The target is an archaeal Lrp/AsnC family transcriptional regulator.

Target sequence: MMTMGSDMEQALTALYGEDQVAAVITLKVDTKEADRIATEIAKFDVVYDVYLVTGDTDIVAKARFKNYKGLKDFVLSSLAPISGIKDTKTLMVVTTYKEGGQSRAQS

Starting binder: NPNKKKLKKLYKKLDKLLDEFEKEIKKDNDEKAEKILKEIIKLIFEIIKRLKKEDDEEVEKEAKKLKEILLELYMIVLDKEFKKAKQ

Predicted complex (target, then binder):
Amino acid sequence: MMTMGSDMEQALTALYGEDQVAAVITLKVDTKEADRIATEIAKFDVVYDVYLVTGDTDIVAKARFKNYKGLKDFVLSSLAPISGIKDTKTLMVVTTYKEGGQSRAQS
Amino acid sequence: NPNKKKLKKLYKKLDKLLDEFEKEIKKDNDEKAEKILKEIIKLIFEIIKRLKKEDDEEVEKEAKKLKEILLELYMIVLDKEFKKAKQ
Repeated sequence: MMTMGSDMEQALTALYGEDQVAAVITLKVDTKEADRIATEIAKFDVVYDVYLVTGDTDIVAKARFKNYKGLKDFVLSSLAPISGIKDTKTLMVVTTYKEGGQSRAQS
Repeated sequence: NPNKKKLKKLYKKLDKLLDEFEKEIKKDNDEKAEKILKEIIKLIFEIIKRLKKEDDEEVEKEAKKLKEILLELYMIVLDKEFKKAKQ
């Protein structure tokens, strides 16, 4: 698995360039732990938004990384050790049309 | 057009490899899944290279779709690795 991730990171960097990587990460957590977990996630410098939400997921975080390795390391080395996380889903941002109330355009 | 004929063959091969990758990932057969993924990566790069030989306004749309396929495969791998890391 380590080799598979590294090959993909190199390929994605070659195809998308070395621009910043953005992701929306959803987390299912133990309900009684939700506030603690969200607070811990909010402390990571790569995370710029964190919300407790209603519905099929519990926490939504928005994060930015220097590259795909940074994303992998965050998910596997920073999020995975947090007690009480049941599941995560990482949604890669392909294009940002608006952020922080301001319009954006990416090619 | 020989290049367009080759592209059709490469797209069919890609569809087959994607199906095989999904089967092996579901079986937790990491060794086979890794070998298939390496083939998919090589194939995506070859298809993009051949698309650029076509002076066609659709080239960028098709290249974007291929990049998004690889991105989705990365998410599948990452999700699987997260579950292993939680154990």

Every structure and every change in binding described here is a computed prediction, and none has been measured.

We begin with L37→F, in the binder's second helix, where leucine rests against target M4 and M8. Predicted affinity falls. The ring keeps both methionines and adds target D7, but binder F45 and K67 lose interactions with target L15. The extra bulk may nudge the binder out of register, and the starting design remains the running best.

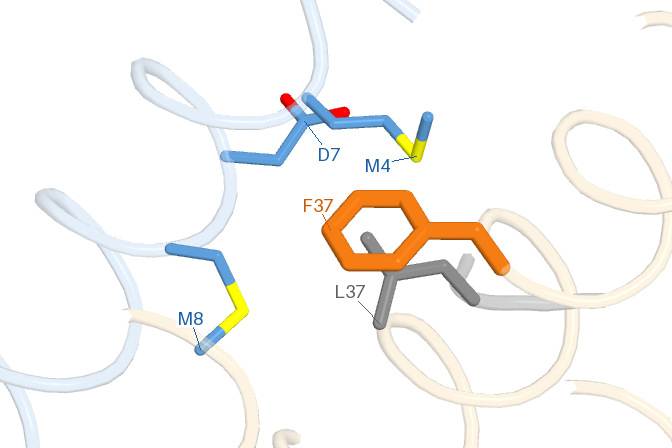
L37→F beside target M4, D7 and M8, with the old side chain gray, the new one orange and target residues blue. Dashes in these pictures mark polar contacts in a single prediction; the text goes by what most predictions agree on, which may be fewer bonds.

K80→R changes a lysine in the third helix that touches target M1. Predicted affinity holds steady. Arginine meets the same methionine, so one long, positive side chain seems as good as the other, and we keep lysine.

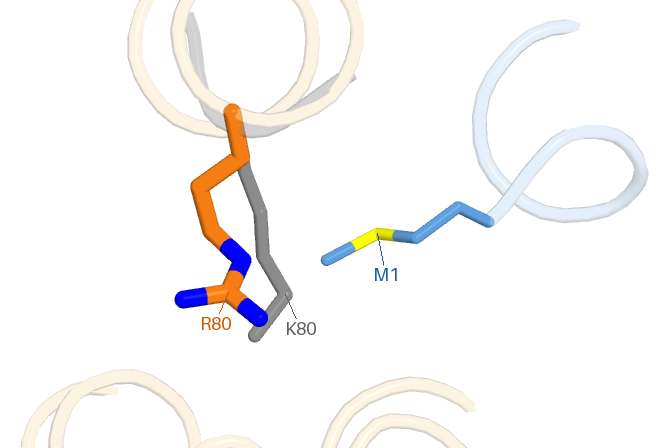
K80→R with target M1.

Next is E34→Q + M75→Y + L78→Y + K86→N. Binder E34 touches target T3 and M4, M75 lies on target T90 and M92, L78 nestles among target L71, K72, V75, L76 and T90, and K86 hydrogen-bonds to the backbone of target A80 and I82. The predicted loss is large. The variant has no reliable placement on the target. Crowding by the tyrosines is plausible, but no substitution can be singled out.

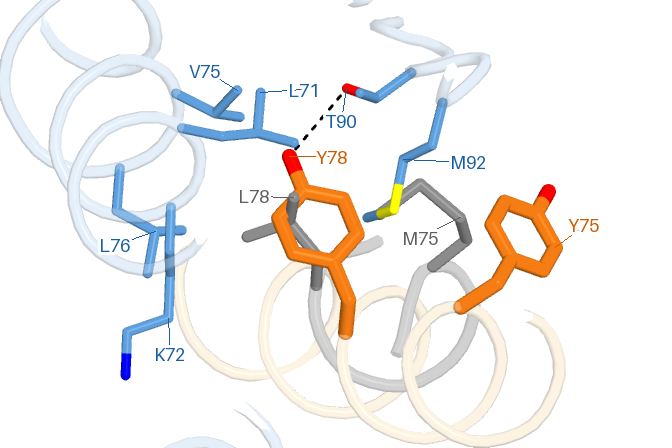
L78→Y and M75→Y with target L71, K72, V75, L76, T90 and M92.

Now take I48→F + K67→R + M75→E + K84→D. Binder I48 and K84 only graze target L15 and M1, respectively. Binder K67 contacts and hydrogen-bonds with target L15 and Y16, while M75 lies on the target's strand at T90 and M92. Predicted affinity rises, and this variant becomes the running best. F48 covers target L15 and Y16, R67 stays with Y16, and E75 hydrogen-bonds to the backbone of target M92. D84 hardly reaches the target. Fuller hydrophobic coverage and the new bond may both help, though their effects cannot be separated.

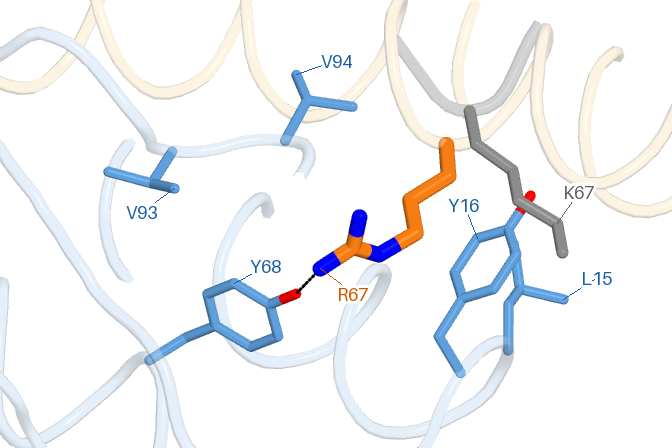
K67→R with target L15, Y16, Y68, V93 and V94.

Y74→F concerns the middle of the third helix. The tyrosine sits among target G5, M8, E9, L12, Y68, L71 and M92, hydrogen-bonding to the Y68 backbone. The modelled interaction gets stronger, and we carry F74 forward in the running best. Phenylalanine gives up that bond and the contacts with G5 and E9, but keeps the hydrophobic neighbors. Burying the hydroxyl probably costs more than its bond repays.

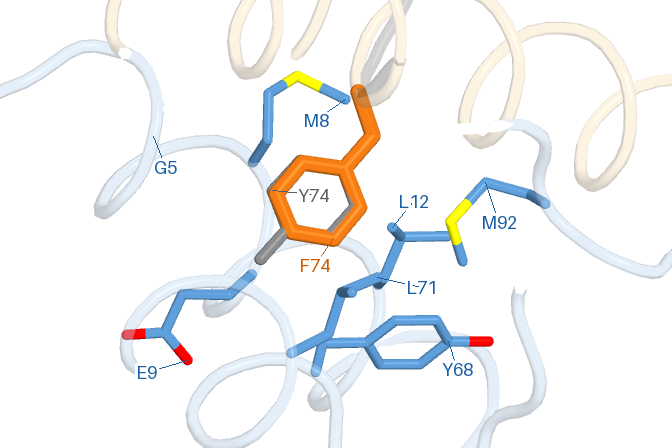
Y74→F among target G5, M8, E9, L12, Y68, L71 and M92.

F45→L replaces a second-helix ring that lies across target A14 and L15. Here predicted affinity decreases. Leucine touches only target A11, and binder F21 and E34 lose target M4. The smaller side chain seems unable to cover the same stretch of target helix, so F45 stays.

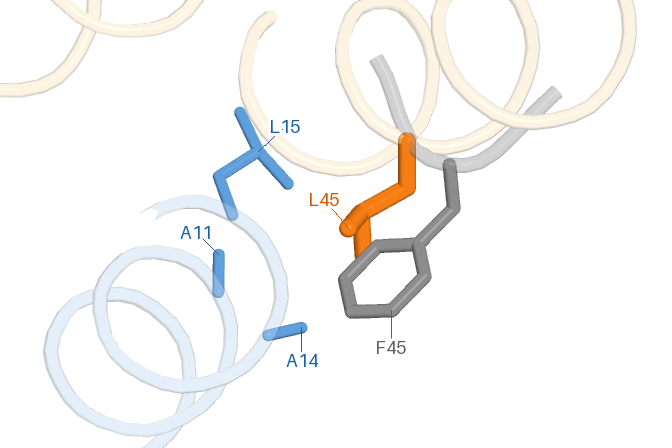
F45→L with target A11, A14 and L15.

Consider I41→Y + K64→R + E75→Y + K80→V. Binder I41 touches target D7 and A11, K64 brushes target S107, E75 bonds to the target's strand, and K80 now leans on target M4. The predicted effect is strongly negative. Y41 hydrogen-bonds to target D7 but leaves A11, R64 finds no stable partner, and V80 meets target M2. Y75 keeps only target T90, and losing the bond to M92 may be part of the cost.

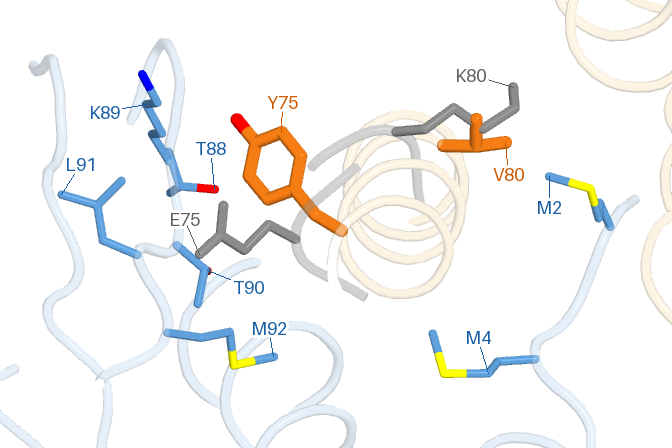
E75→Y and K80→V with target M2, M4 and T88 through M92.

With A85→L we move near the binder's end, where alanine just reaches target A80. Predicted affinity is essentially unchanged. Leucine gains target L76, but the salt bridge from binder D79 to target K89 disappears, as does binder E81's bond to target M4. These changes may cancel, and alanine stays.

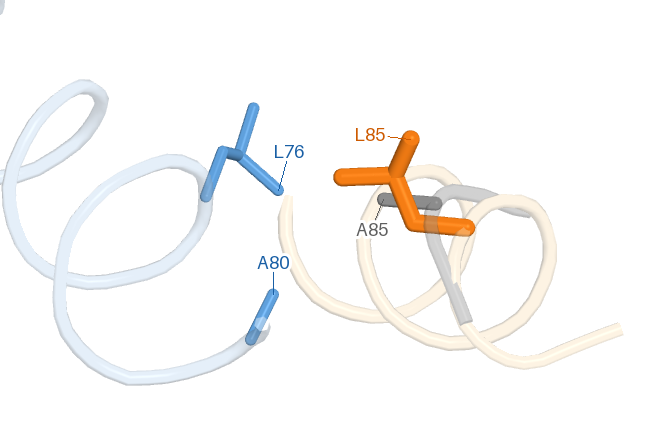
A85→L with target L76 and A80.

The variant F21→W + I44→F + L71→I + F74→V spans all three helices. Binder F21 touches target M4, I44 skims target L15, and L71 and F74 share target L12, Y68 and M92. Predicted affinity falls sharply. W21 moves to target M2, F44 has no lasting contact, I71 trades target L12 and Y68 for Y16, and V74 loses target L71. The β-branched residues may fill the center poorly and weaken the helix, though neither is tested alone.

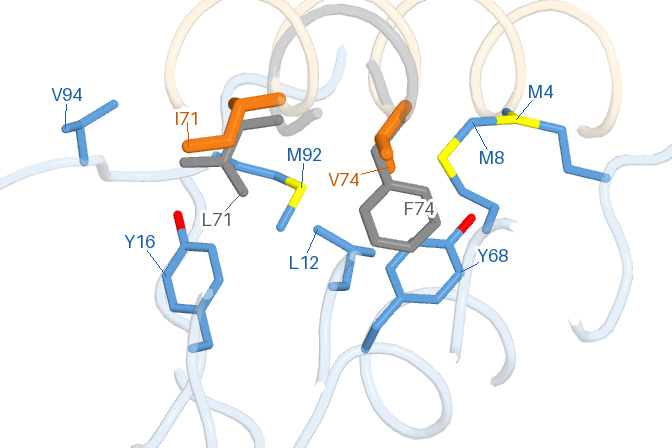
F74→V and L71→I with target M4, M8, L12, Y16, Y68, M92 and V94.

Next comes F45→Y + L73→D + F74→Y + E75→V. Binder F45 covers target A14 and L15, L73 touches target M8, F74 fills the hydrophobic center, and E75 bonds to target M92. The result is a predicted loss. Y45 keeps its partners, while D73 sets a charge against M8. Y74 hydrogen-bonds to target E9 and Y68 but loses L12, L71 and M92, and V75 makes no backbone bond. The added polar contacts apparently fail to offset the other changes.

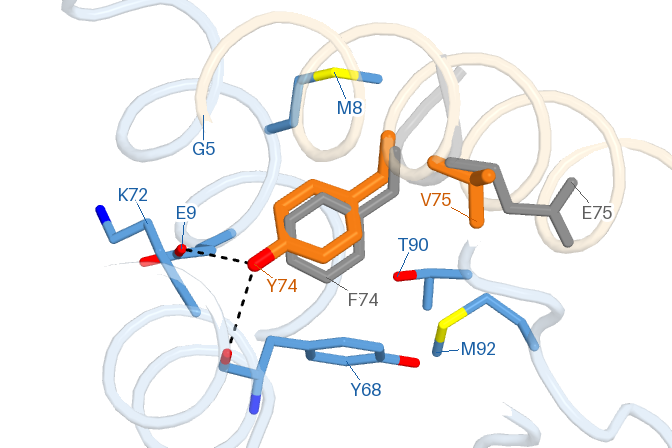
F74→Y and E75→V with target G5, M8, E9, Y68, K72, T90 and M92.

In I44→L + L66→D + L78→E + F82→A, binder I44 and L66 start at the fringes of target L15 and Y16. Binder L78 touches target L71 and K72, and F82 sits among target V75, L79, A80, I85, D87 and T88. The modelled interaction gets much weaker, and no trustworthy arrangement of the complex emerges. Removing the ring and charging a neighboring hydrophobic position are likely causes, but remain suspicions.

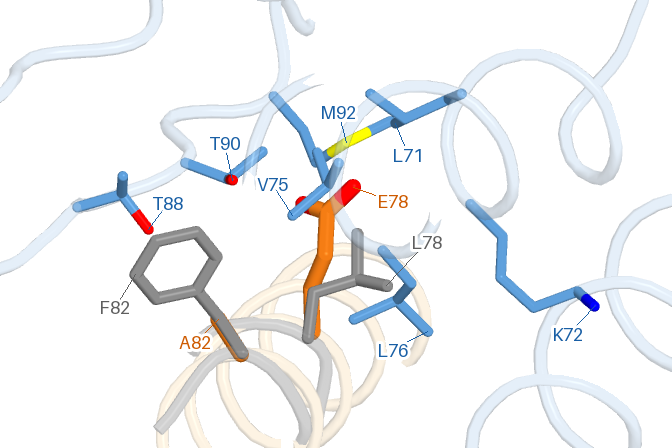
F82→A and L78→E, laid onto the earlier design's pose, with target L71, K72, V75, L76, T88, T90 and M92.

L10→Q alters a first-helix residue with no regular target contact. The predicted effect is neutral. Glutamine is equally uninvolved, presumably because the position lies away from the interface, and we keep leucine.

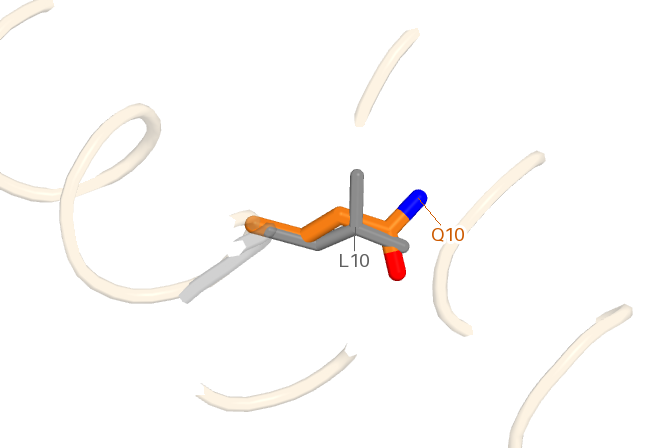
L10→Q, with no target residue near enough to draw.

L73→K changes a third-helix leucine that rests on target M8. Predicted affinity decreases steeply. Lysine scarcely reaches M8, while binder F21 and E34 lose target M4 and new contacts form with target M2. A charge probably suits this nonpolar spot poorly, which also fits the loss in the variant containing D73.

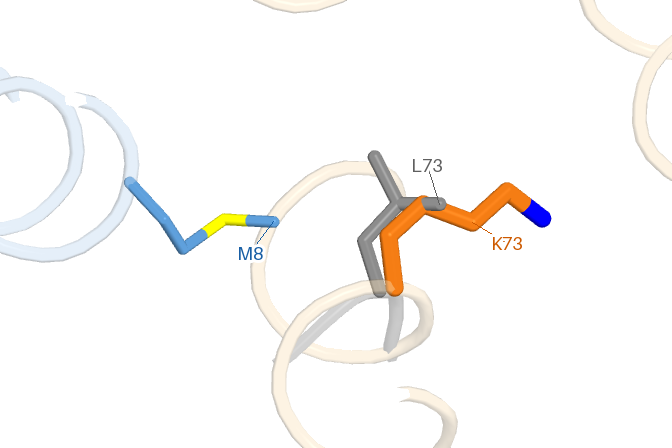
L73→K with target M8.

Now for K38→E + R67→L + E68→D + L78→W. Binder K38 forms a salt bridge with target D7, R67 hydrogen-bonds with target Y16 and V94, E68 touches V94, and L78 meets target L71 and K72. We see a large predicted loss, with the binder's position left uncertain. Reversing a charge near D7, removing arginine's bonding group and inserting a bulky tryptophan could each contribute.

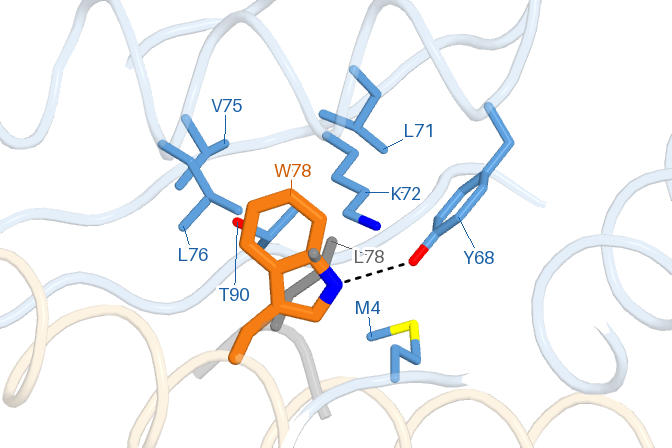
L78→W with target M4, Y68, L71, K72, V75, L76 and T90.

We turn to A63→V + L66→F + L70→Y + E81→K. Binder A63 bonds through its backbone to target Y16, which L66 grazes. Binder L70 touches target M8 and L12, and E81 hydrogen-bonds to the backbone of target M4 and G5. Predicted affinity falls a long way, and the binder shifts on the target. V63 and K81 lose those bonds, F66 makes no steady contact, and Y70 loses L12. Added bulk may displace the helix, and lysine cannot accept hydrogen bonds as glutamate does.

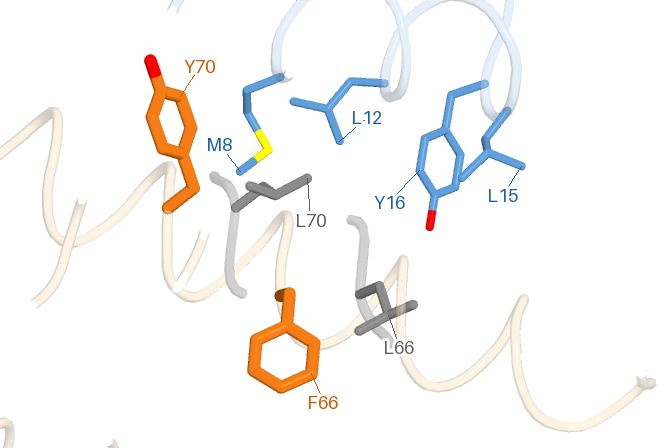
L70→Y and L66→F with target M8, L12, L15 and Y16.

K86→L replaces the binder lysine that hydrogen-bonds to the backbone of target A80 and I82. There is no clear predicted gain or loss. Leucine gives up the bonds and touches the target's own K86. Such peripheral bonds are probably worth little in competition with water. The running best keeps lysine.

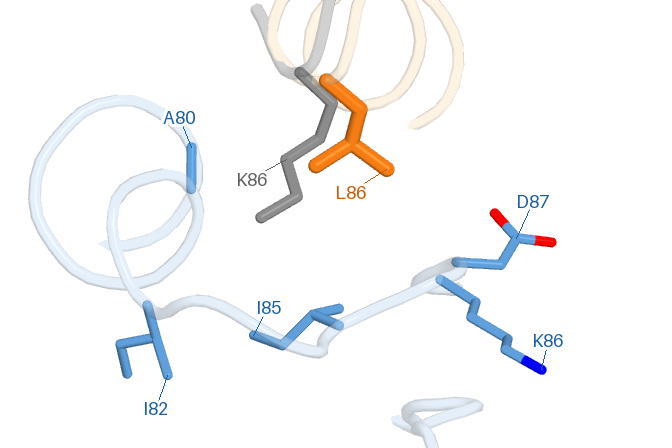
K86→L with target A80, I82, I85, K86 and D87.

D19→K reverses a charge in the first helix, at a position with no consistent target contact. Predicted affinity stays level. Lysine finds no partner either, so the charge is likely too remote to matter, and aspartate remains.

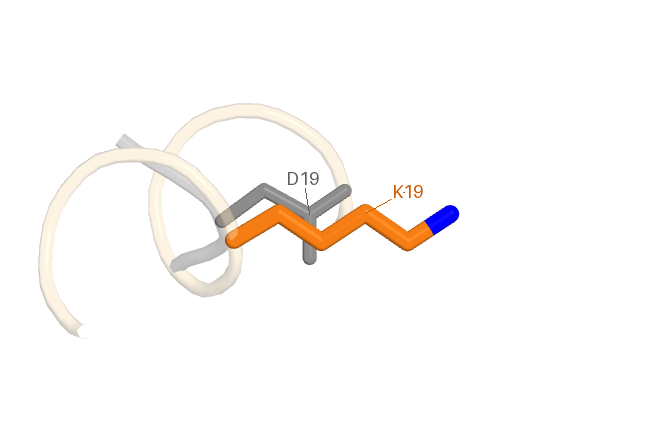
D19→K, with no target residue within drawing range.

K83→N changes a third-helix lysine that only brushes target D87. The modelled interaction is about as strong as before. Asparagine lightly touches target K86, D87 and T88, apparently too loosely to count, and we leave it behind.

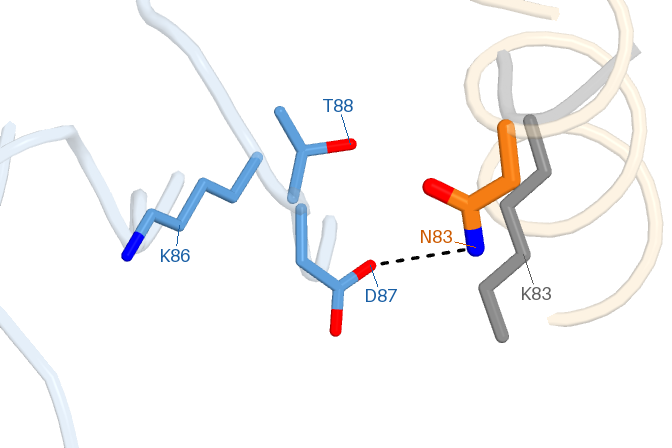
K83→N with target K86, D87 and T88.

The best design overall therefore carries I48→F + K67→R + Y74→F + M75→E + K84→D. Its predicted affinity is far above that of the start, and its interface is modelled with confidence.

Final binder: NPNKKKLKKLYKKLDKLLDEFEKEIKKDNDEKAEKILKEIIKLIFEIFKRLKKEDDEEVEKEAKKLREILLELFEIVLDKEFKDAKQ

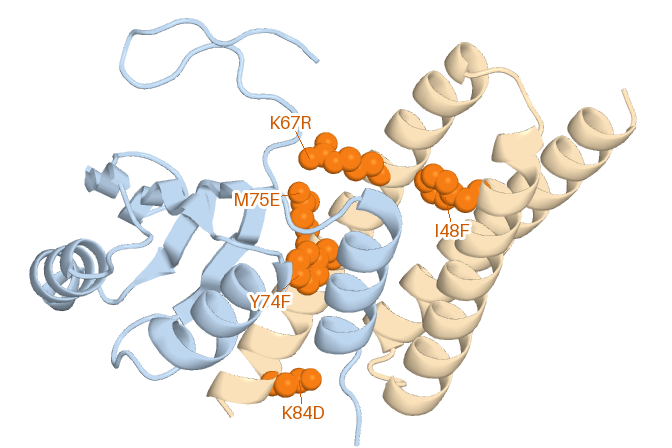
The final complex, with the target pale blue, the binder pale orange and the side chains that differ from the start as orange spheres.

What does this target want? The predictions favor a close-fitting hydrophobic face on the binder's second and third helices, covering target M4, M8, L12, L15, Y68 and M92. Single substitutions give the firmest preferences: phenylalanine over tyrosine at binder 74, phenylalanine over leucine at 45, leucine over phenylalanine at 37, and leucine over lysine at 73. Contacts and combined substitutions also suggest leucines at binder 70, 71 and 78, and aromatic rings at 48 and 82.

Around that face, the modelled complex uses polar partners: binder K38 for target D7, R67 for target Y16 and V94, E75 for the target M92 backbone, D79 for target K89, and E81 for the backbone of target M4 and G5. None of these is tested alone. Binder 10, 19, 80, 83, 85 and 86 tolerate the single substitutions tried. The predictions argue against putting charge or hydroxyl groups into the hydrophobic center, shrinking its rings, or enlarging leucines that already fit.